The binder, a nanobody, covers a patch of two helices and neighbouring loops, dotted with acidic side chains, on a heavy-metal-associated domain-containing protein from Eubacteriales.

Target: MNQVHYNVSGLINNPVKTQVKNVLEEIDGVQKVNIDLGRSTVEVHYNDPADDCSIRNAIEHVGCKVND

Starting binder: QVQLVETGGGLVQAGGSLRLSCAASGRTSSLKIYAWFRQAPGTEREFVALIKYDGTTEYADSVKGRFVISRDNDKNMAYLQMNSLKSEDTAIYYCGASSVLRKRSLRRTEAYWYWGQGTQVTVSS

A model of the two together, with the target as the first chain:
């Protein structure tokens, strides 16, 4: 089980949170998604075939930005 | 963002061959999957073939043994080699792509984020 934590800009409201959660949960291998609007964070637990690249791609596809 | 452009369509006699190309531009290094779909008038867009970034392929039963999908990551291209064409292969062929592998069926249009404009293939006999 792999895990990532991201600071994410663009998590401005519940509709965006739902959009991000939905796109991440559809990725093959993603097991759990926790989004904290107040802290602007996204936590994802995943196995293969999901990877860090896919998770970042999905967050950015919604229109958010992953800050490292 | 990724843009896809299909080329290679045209008119061909039954039994003939065509090779379709899908040129990707933009942030292409993130692409995990390409697929070809087709749509004949009065029908839904139907799955033809897919190829994942690791080279894994899948084909619709109606095209197995006749069509070959491939990709060239250096050129940001996907291809569909269509052999032994039949009149029922007549359709607009669309290239689709995505930067993720969706956990549900990859044979559905919802699995693909980016689409080309389509290229017409007409098989006469």
């Amino acid at each position: 089980m792999n895990q990532v934590h991201y600071n994410v800009s663009g998590l401005i409201n519940n509709p965006v949170k739902t959009q991000v959660k939905n796109v991440l949960e559809e990725i093959d291998g993603v097991q759990k998604v926790n989004i904290d609007l107040g802290r602007s964070t996204v936590e994802v637990h995943y196995n293969d075939p999901a990877d860090d690249c896919s998770i970042r791609n999905a967050i950015e596809h919604v229109g958010c930005k992953v800050n490292d | 963002q990724v843009q896809l452009v299909e080329t290679g369509g045209g008119l061909v006699q039954a039994g003939g061959s065509l090779r379709l190309s899908c040129a990707a531009s933009g942030r292409t290094s993130s692409l995990k999957i390409y697929a070809w779909f087709r749509q004949a008038p009065g029908t839904e867009r139907e799955f033809v073939a897919l190829i994942k970034y690791d080279g894994t392929t899948e084909y619709a039963d109606s095209v197995k043994g006749r069509f070959v999908i491939s990709r060239d990551n250096d050129k940001n291209m996907a291809y569909l080699q269509m052999n032994s064409l039949k009149s029922e292969d007549t359709a607009i062929y669309y290239c689709g792509a995505s930067s993720v592998l969706r956990k549900r069926s990859l044979r559905r249009t919802e699995a693909y984020w980016y689409w080309g404009q389509g290229t017409q293939v007409t098989v006469s006999s």

All structures and outcomes here are computed, with no experiment behind them. Numbering runs sequentially along each chain rather than by an antibody scheme, and residues are the binder's unless marked as the target's. Each mutant is made from and compared with the best design so far, and its changes are dropped unless stated otherwise.

## Mutant 1

Problem: In CDR3, L101 forms a backbone hydrogen bond with target D28, and R102 a salt bridge with target E26. Would L101N with R102E bind less well?

Solution: Yes, far less well, by prediction. N101 keeps the backbone bond, but E102 puts a negative charge beside target E26, so repulsion probably contributes.

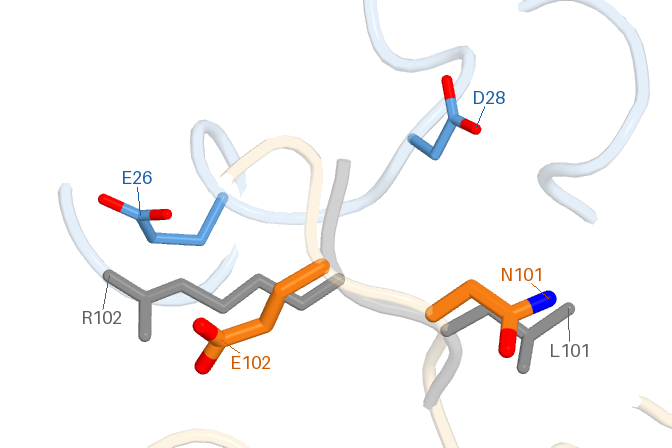
L101N and R102E near target E26 and D28, with old side chains gray, new ones orange and target residues blue. Dashes in these pictures mark polar contacts in a single prediction; the description keeps to bonds found in a majority of the models.

## Mutant 2

Problem: In CDR1, R27 hydrogen-bonds to target N57 and pairs with target E60, while S30 grazes target N57. Characterise the outcome of R27H with S30K.

Solution: Predicted binding is impaired. Neither new residue holds a steady contact. Histidine, shorter and mostly uncharged, seems a poor substitute for arginine here.

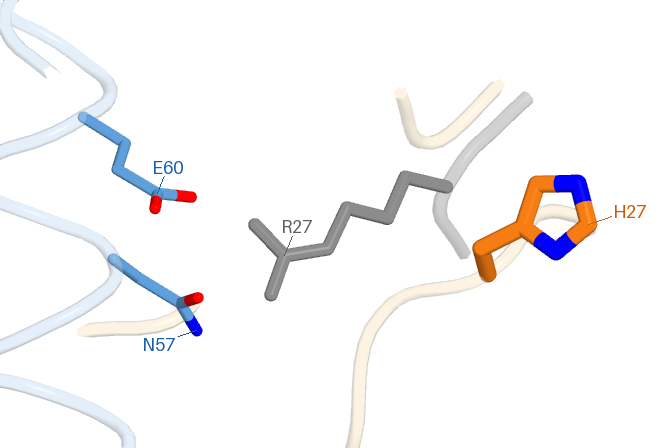
R27H near target N57 and E60.

## Mutant 3

Problem: L101 and R102 hold target D28 and E26, K103 hydrogen-bonds to the backbone of target E25 and E26, and R104 has no steady partner. What is the likely effect of L101E, R102T, K103M and R104F?

Solution: Likely a large loss in binding. No reliable pose emerges. Stripping positive charges and adding a negative one plausibly suits this acidic patch badly.

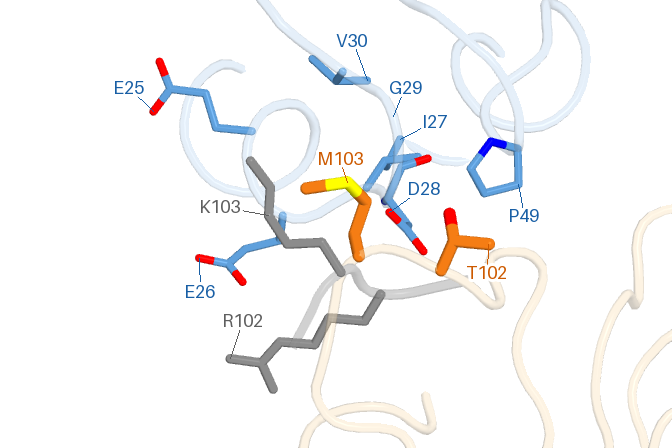
R102T and K103M, laid onto the earlier design's pose, near target E25, E26 and D28.

## Mutant 4

Problem: V100 rests against target I27 and S54, and K103 bonds to the backbone of target E25 and E26. Would V100I with K103R hurt binding?

Solution: No, the pair is predicted to help, and it is carried forward. I100 keeps the same partners with a larger side chain, while R103 adds hydrogen bonds to the backbone of target I27 and V30. Arginine's broad tip can reach several carbonyls at once, though either change could be responsible.

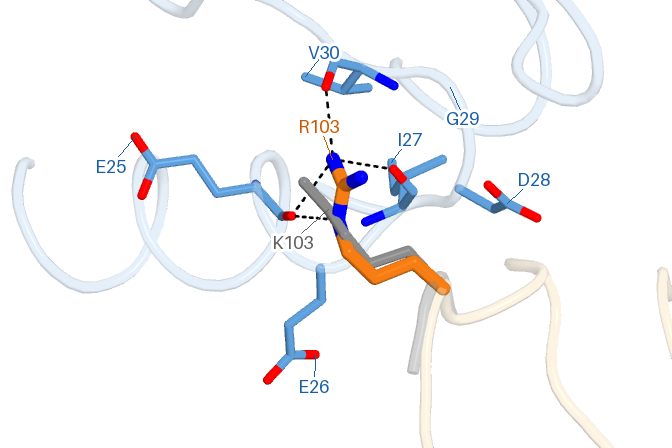
K103R beside target E25 through V30.

## Mutant 5

Problem: R102 now lies against target E26, and R103 bonds to the backbone from target E25 to I27, and at V30. Imagine a version differing only by R102P and R103K. How would its affinity compare?

Solution: Predicted affinity is roughly unchanged. K103 loses the bonds to target I27 and V30, while P102 still touches target E26. R104 gains a salt bridge to that glutamate, which may compensate.

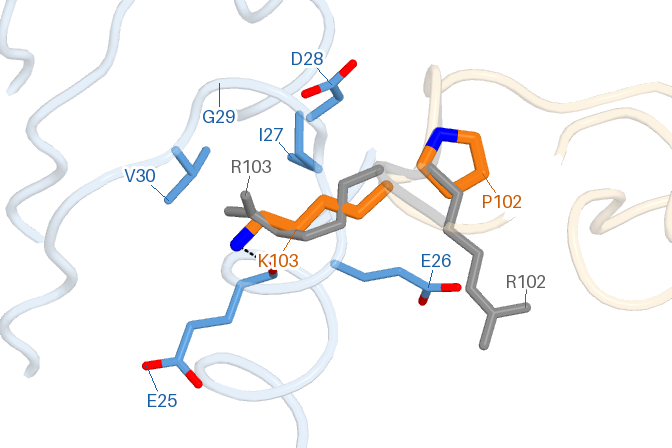
R102P and R103K beside target E25 through V30.

## Mutant 6

Problem: R27 engages target N57 and E60, and K32 forms a salt bridge with target D51. Is R27Y with K32R predicted to be the better binder?

Solution: No, it is predicted to be comparable. Y27 has no steady contact, but R32 keeps the salt bridge and adds a hydrogen bond to target S54, perhaps offsetting the loss.

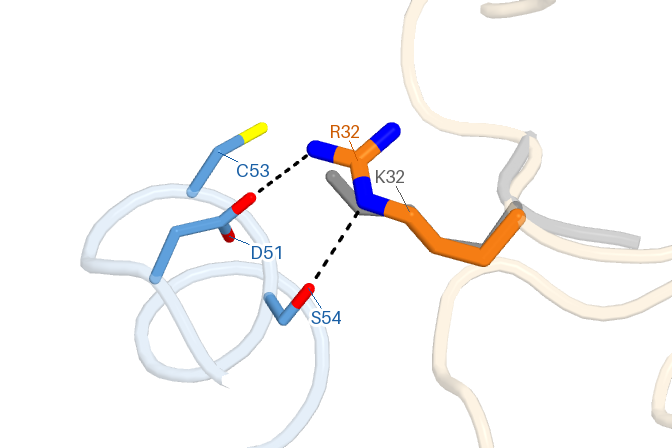
K32R near target D51, C53 and S54.

## Mutant 7

Problem: I100 sits against target I27 and S54, and L101 touches target P49 while bonding to the backbone of target D28. Would I100V with L101I bind less well?

Solution: Yes, it is predicted to be weaker. V100 keeps its partners with less bulk, and I101 keeps the backbone bond but leaves target P49. Looser packing is a plausible cause.

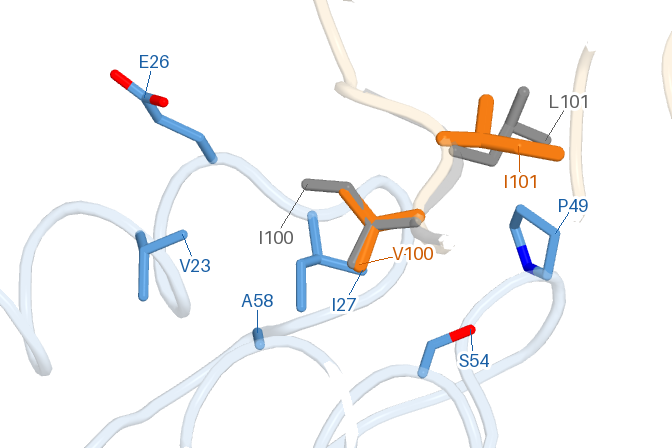
I100V and L101I near target I27, P49 and S54.

## Mutant 8

Problem: In CDR1, S30 only brushes target C53 and N57, and Y34 has no steady target contact. Characterise the outcome of S30T with Y34M.

Solution: Predicted binding improves, and both changes are kept. T30 brushes the same residues and M34 still has no steady partner, so the contacts do not explain the gain.

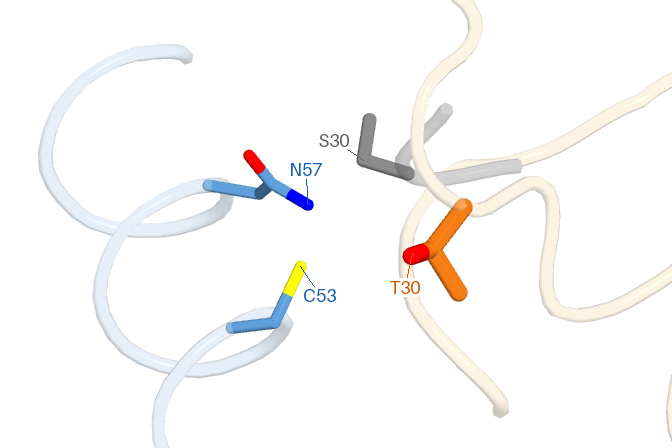
S30T near target C53 and N57.

## Mutant 9

Problem: T30 lightly touches target C53 and N57, and R103's side chain bonds to the backbone of target E25, I27 and V30. What is the likely effect of T30N with R103F?

Solution: Likely a large loss in binding. N30 settles against target C53, and F103 keeps the main-chain bond to target E26. Its ring cannot donate arginine's hydrogen bonds, however, which probably matters most.

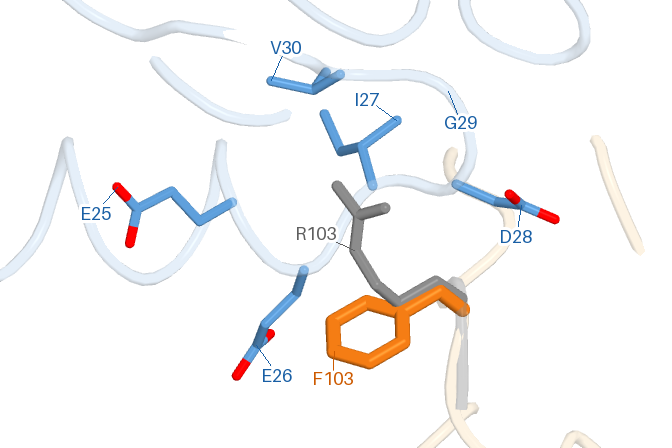
R103F beside target E25 through V30.

## Mutant 10

Problem: S99 touches target N57, L101 holds target D28 and P49, R102 again pairs with target E26, and S105 has no steady partner. Would S99H, L101I, R102P and S105P hurt binding?

Solution: No, they should actually help, and all are carried forward. H99, I101 and P102 keep those partners, minus the salt bridge, and P105 stays clear. Elsewhere, S29 gains a backbone bond to target N57, T30 meets target C53 and I100 meets target E26, though some other contacts lapse. The prolines may stiffen CDR3 favorably, but no change is isolated.

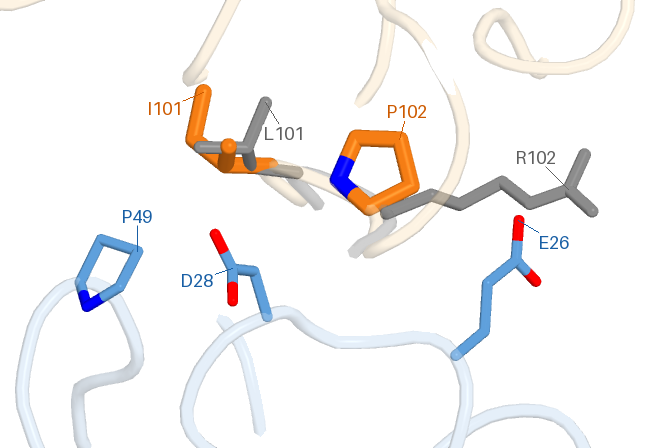
L101I and R102P near target E26, D28 and P49.

## Mutant 11

Problem: R27 holds target N57 and E60, T30 touches target C53, K32 pairs with target D51, and W113 in CDR3 covers target V23, A58 and H61. Imagine a version with R27N, T30E, K32R and W113M. How would its affinity compare?

Solution: Predicted affinity is much lower. R32 keeps its salt bridge, but N27 disengages, E30 makes only glancing contact and M113 retains only target H61. Methionine probably cannot cover what the broad tryptophan ring does, though the other losses may count too.

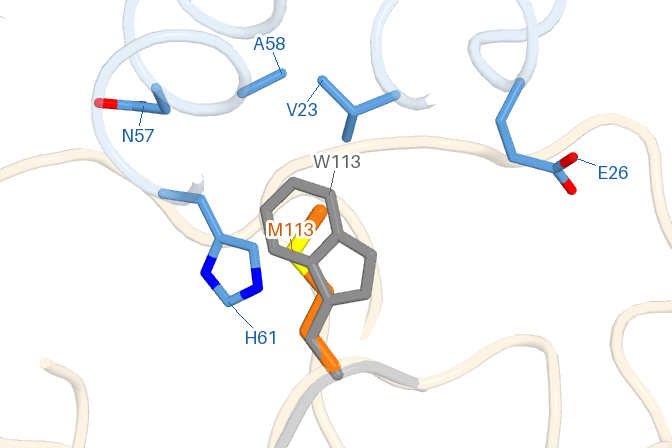
W113M near target V23, A58 and H61.

## Mutant 12

Problem: R27 grips target N57 and E60, and the backbone of S29 also bonds to target N57. Is R27I with S29L predicted to be the better binder?

Solution: No, it is predicted to be far worse, and its placement is uncertain. Hydrophobic side chains probably fit this polar stretch of helix poorly.

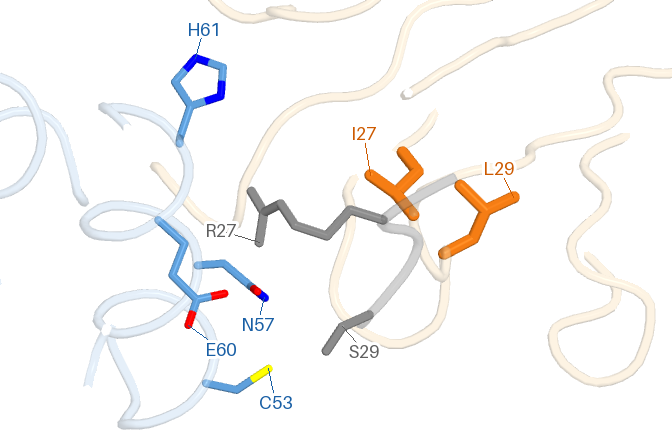
R27I and S29L, laid onto the earlier design's pose, near target N57 and E60.

## Mutant 13

Problem: K32 pairs with target D51, and Y114 both hydrogen-bonds to and leans on target H61. Would K32R with Y114S bind less well?

Solution: Yes, much less well in the model. R32 keeps the salt bridge and reaches target S54, whereas little S114 loses its hold. Since K32R also appears in the comparable mutant 6, the missing tyrosine is the likelier cause.

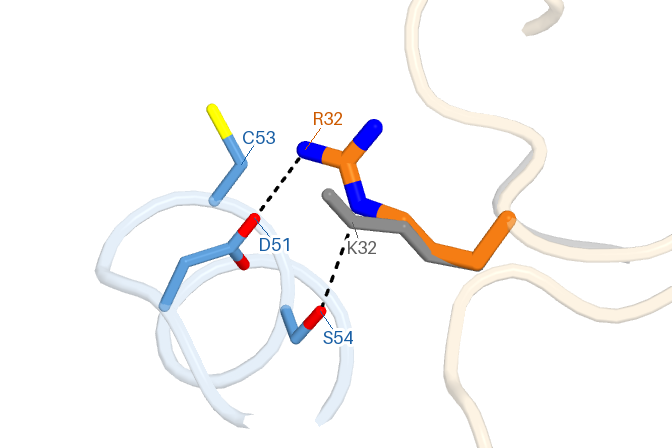
K32R near target D51, C53 and S54.

## Mutant 14

Problem: I100 nestles against target E26, I27 and S54, and Y114 holds target H61. Characterise the outcome of I100V with Y114H.

Solution: Predicted binding is severely impaired. V100 no longer reaches target E26, and H114 scarcely meets target H61. Both side chains shrink, which probably loosens the fit.

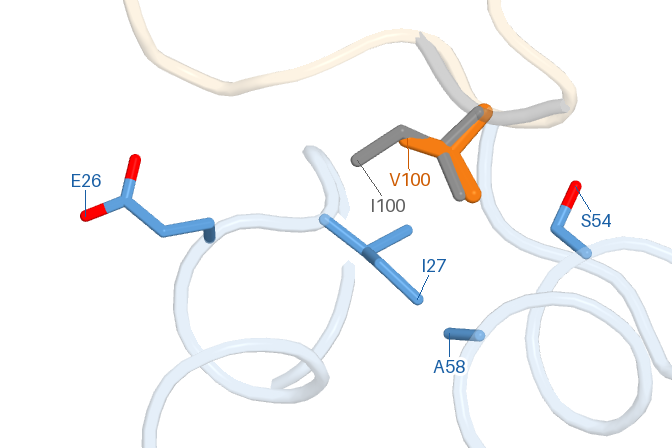
I100V near target E26, I27 and S54.

## Mutant 15

Problem: R27 bonds to target N57 and E60, and K32 to target D51. What is the likely effect of R27Y with K32I?

Solution: Likely a large loss in binding. Y27 only skims target E60, and I32 only skims target S54, so both salt bridges disappear. R27Y was tolerated alongside R32 in an earlier design, suggesting that CDR1 needs some positive charge.

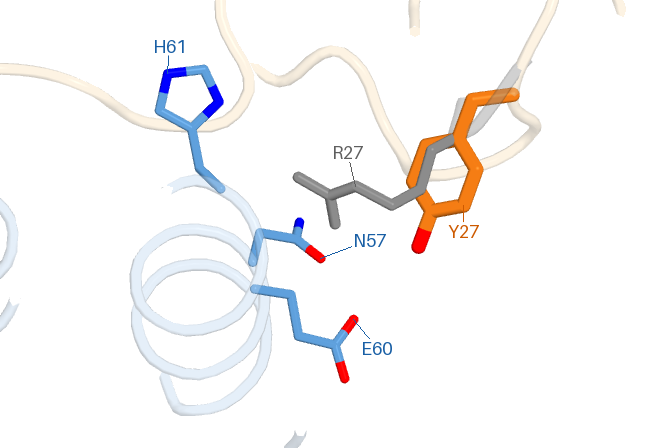
R27Y near target N57, E60 and H61.

## Mutant 16

Problem: I100 contacts target E26, I27 and S54, and R103 bonds to the backbone of target E25, E26 and V30. Would I100L with R103K hurt binding?

Solution: Yes, it is predicted to hurt badly. L100 keeps only target I27, K103 misses target V30, and Y114 loses its bond to target H61. Because R103K was tolerated in mutant 5, leucine's different branching is a suspect, although the surrounding loop has since changed.

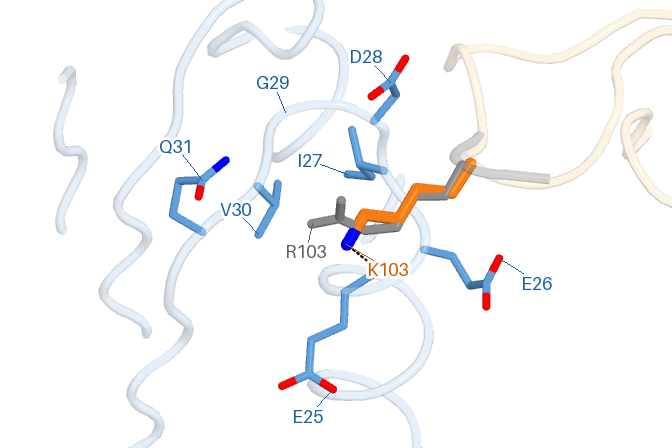
R103K beside target E25 through Q31.

## Mutant 17

Problem: R27 holds target N57 and E60, and R103's side chain reaches the backbone of target E25 and V30. Imagine a version differing only by R27N and R103F. How would its affinity compare?

Solution: Predicted affinity is far lower. N27 still hydrogen-bonds to target N57 but cannot form the salt bridge, and F103 again lacks side-chain hydrogen bonds. Losing both arginines plausibly weakens the grip of both loops.

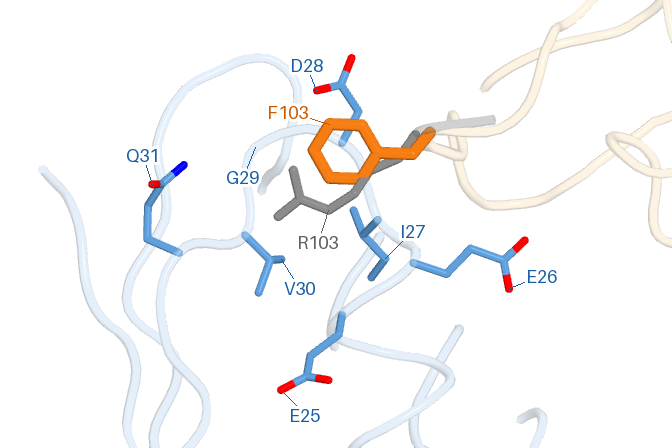
R103F beside target E25 through Q31.

## What this target wants

The best design overall is mutant 10, predicted with a confident interface to bind far better than the start. It carries S30T, Y34M, S99H, V100I, L101I, R102P, K103R and S105P.

Final binder: QVQLVETGGGLVQAGGSLRLSCAASGRTSTLKIMAWFRQAPGTEREFVALIKYDGTTEYADSVKGRFVISRDNDKNMAYLQMNSLKSEDTAIYYCGASHIIPRRPLRRTEAYWYWGQGTQVTVSS

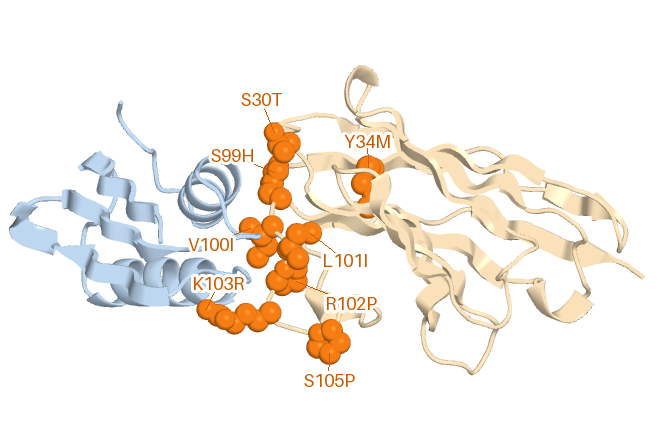
The whole final complex, with the target pale blue, the binder pale orange and side chains that differ from the start as orange spheres.

Every mutant combines changes, so preferences at single positions are inferences. In CDR3, the predictions favor isoleucine at 100 against target I27, and a hydrogen-bond donor at 103, preferably arginine, for the backbone of target E25 and V30. Main-chain bonds from 101 and 103 hold target D28 and E26, and proline can replace arginine at 102. Large aromatics, W113 and Y114, are favored around target H61.

In CDR1, the predictions favor arginine at 27 for target N57 and E60, and lysine or arginine at 32 for target D51. They argue against glutamate beside target E26, phenylalanine at 103, valine or leucine at 100, smaller side chains at 113 and 114, and removing both CDR1 salt bridges.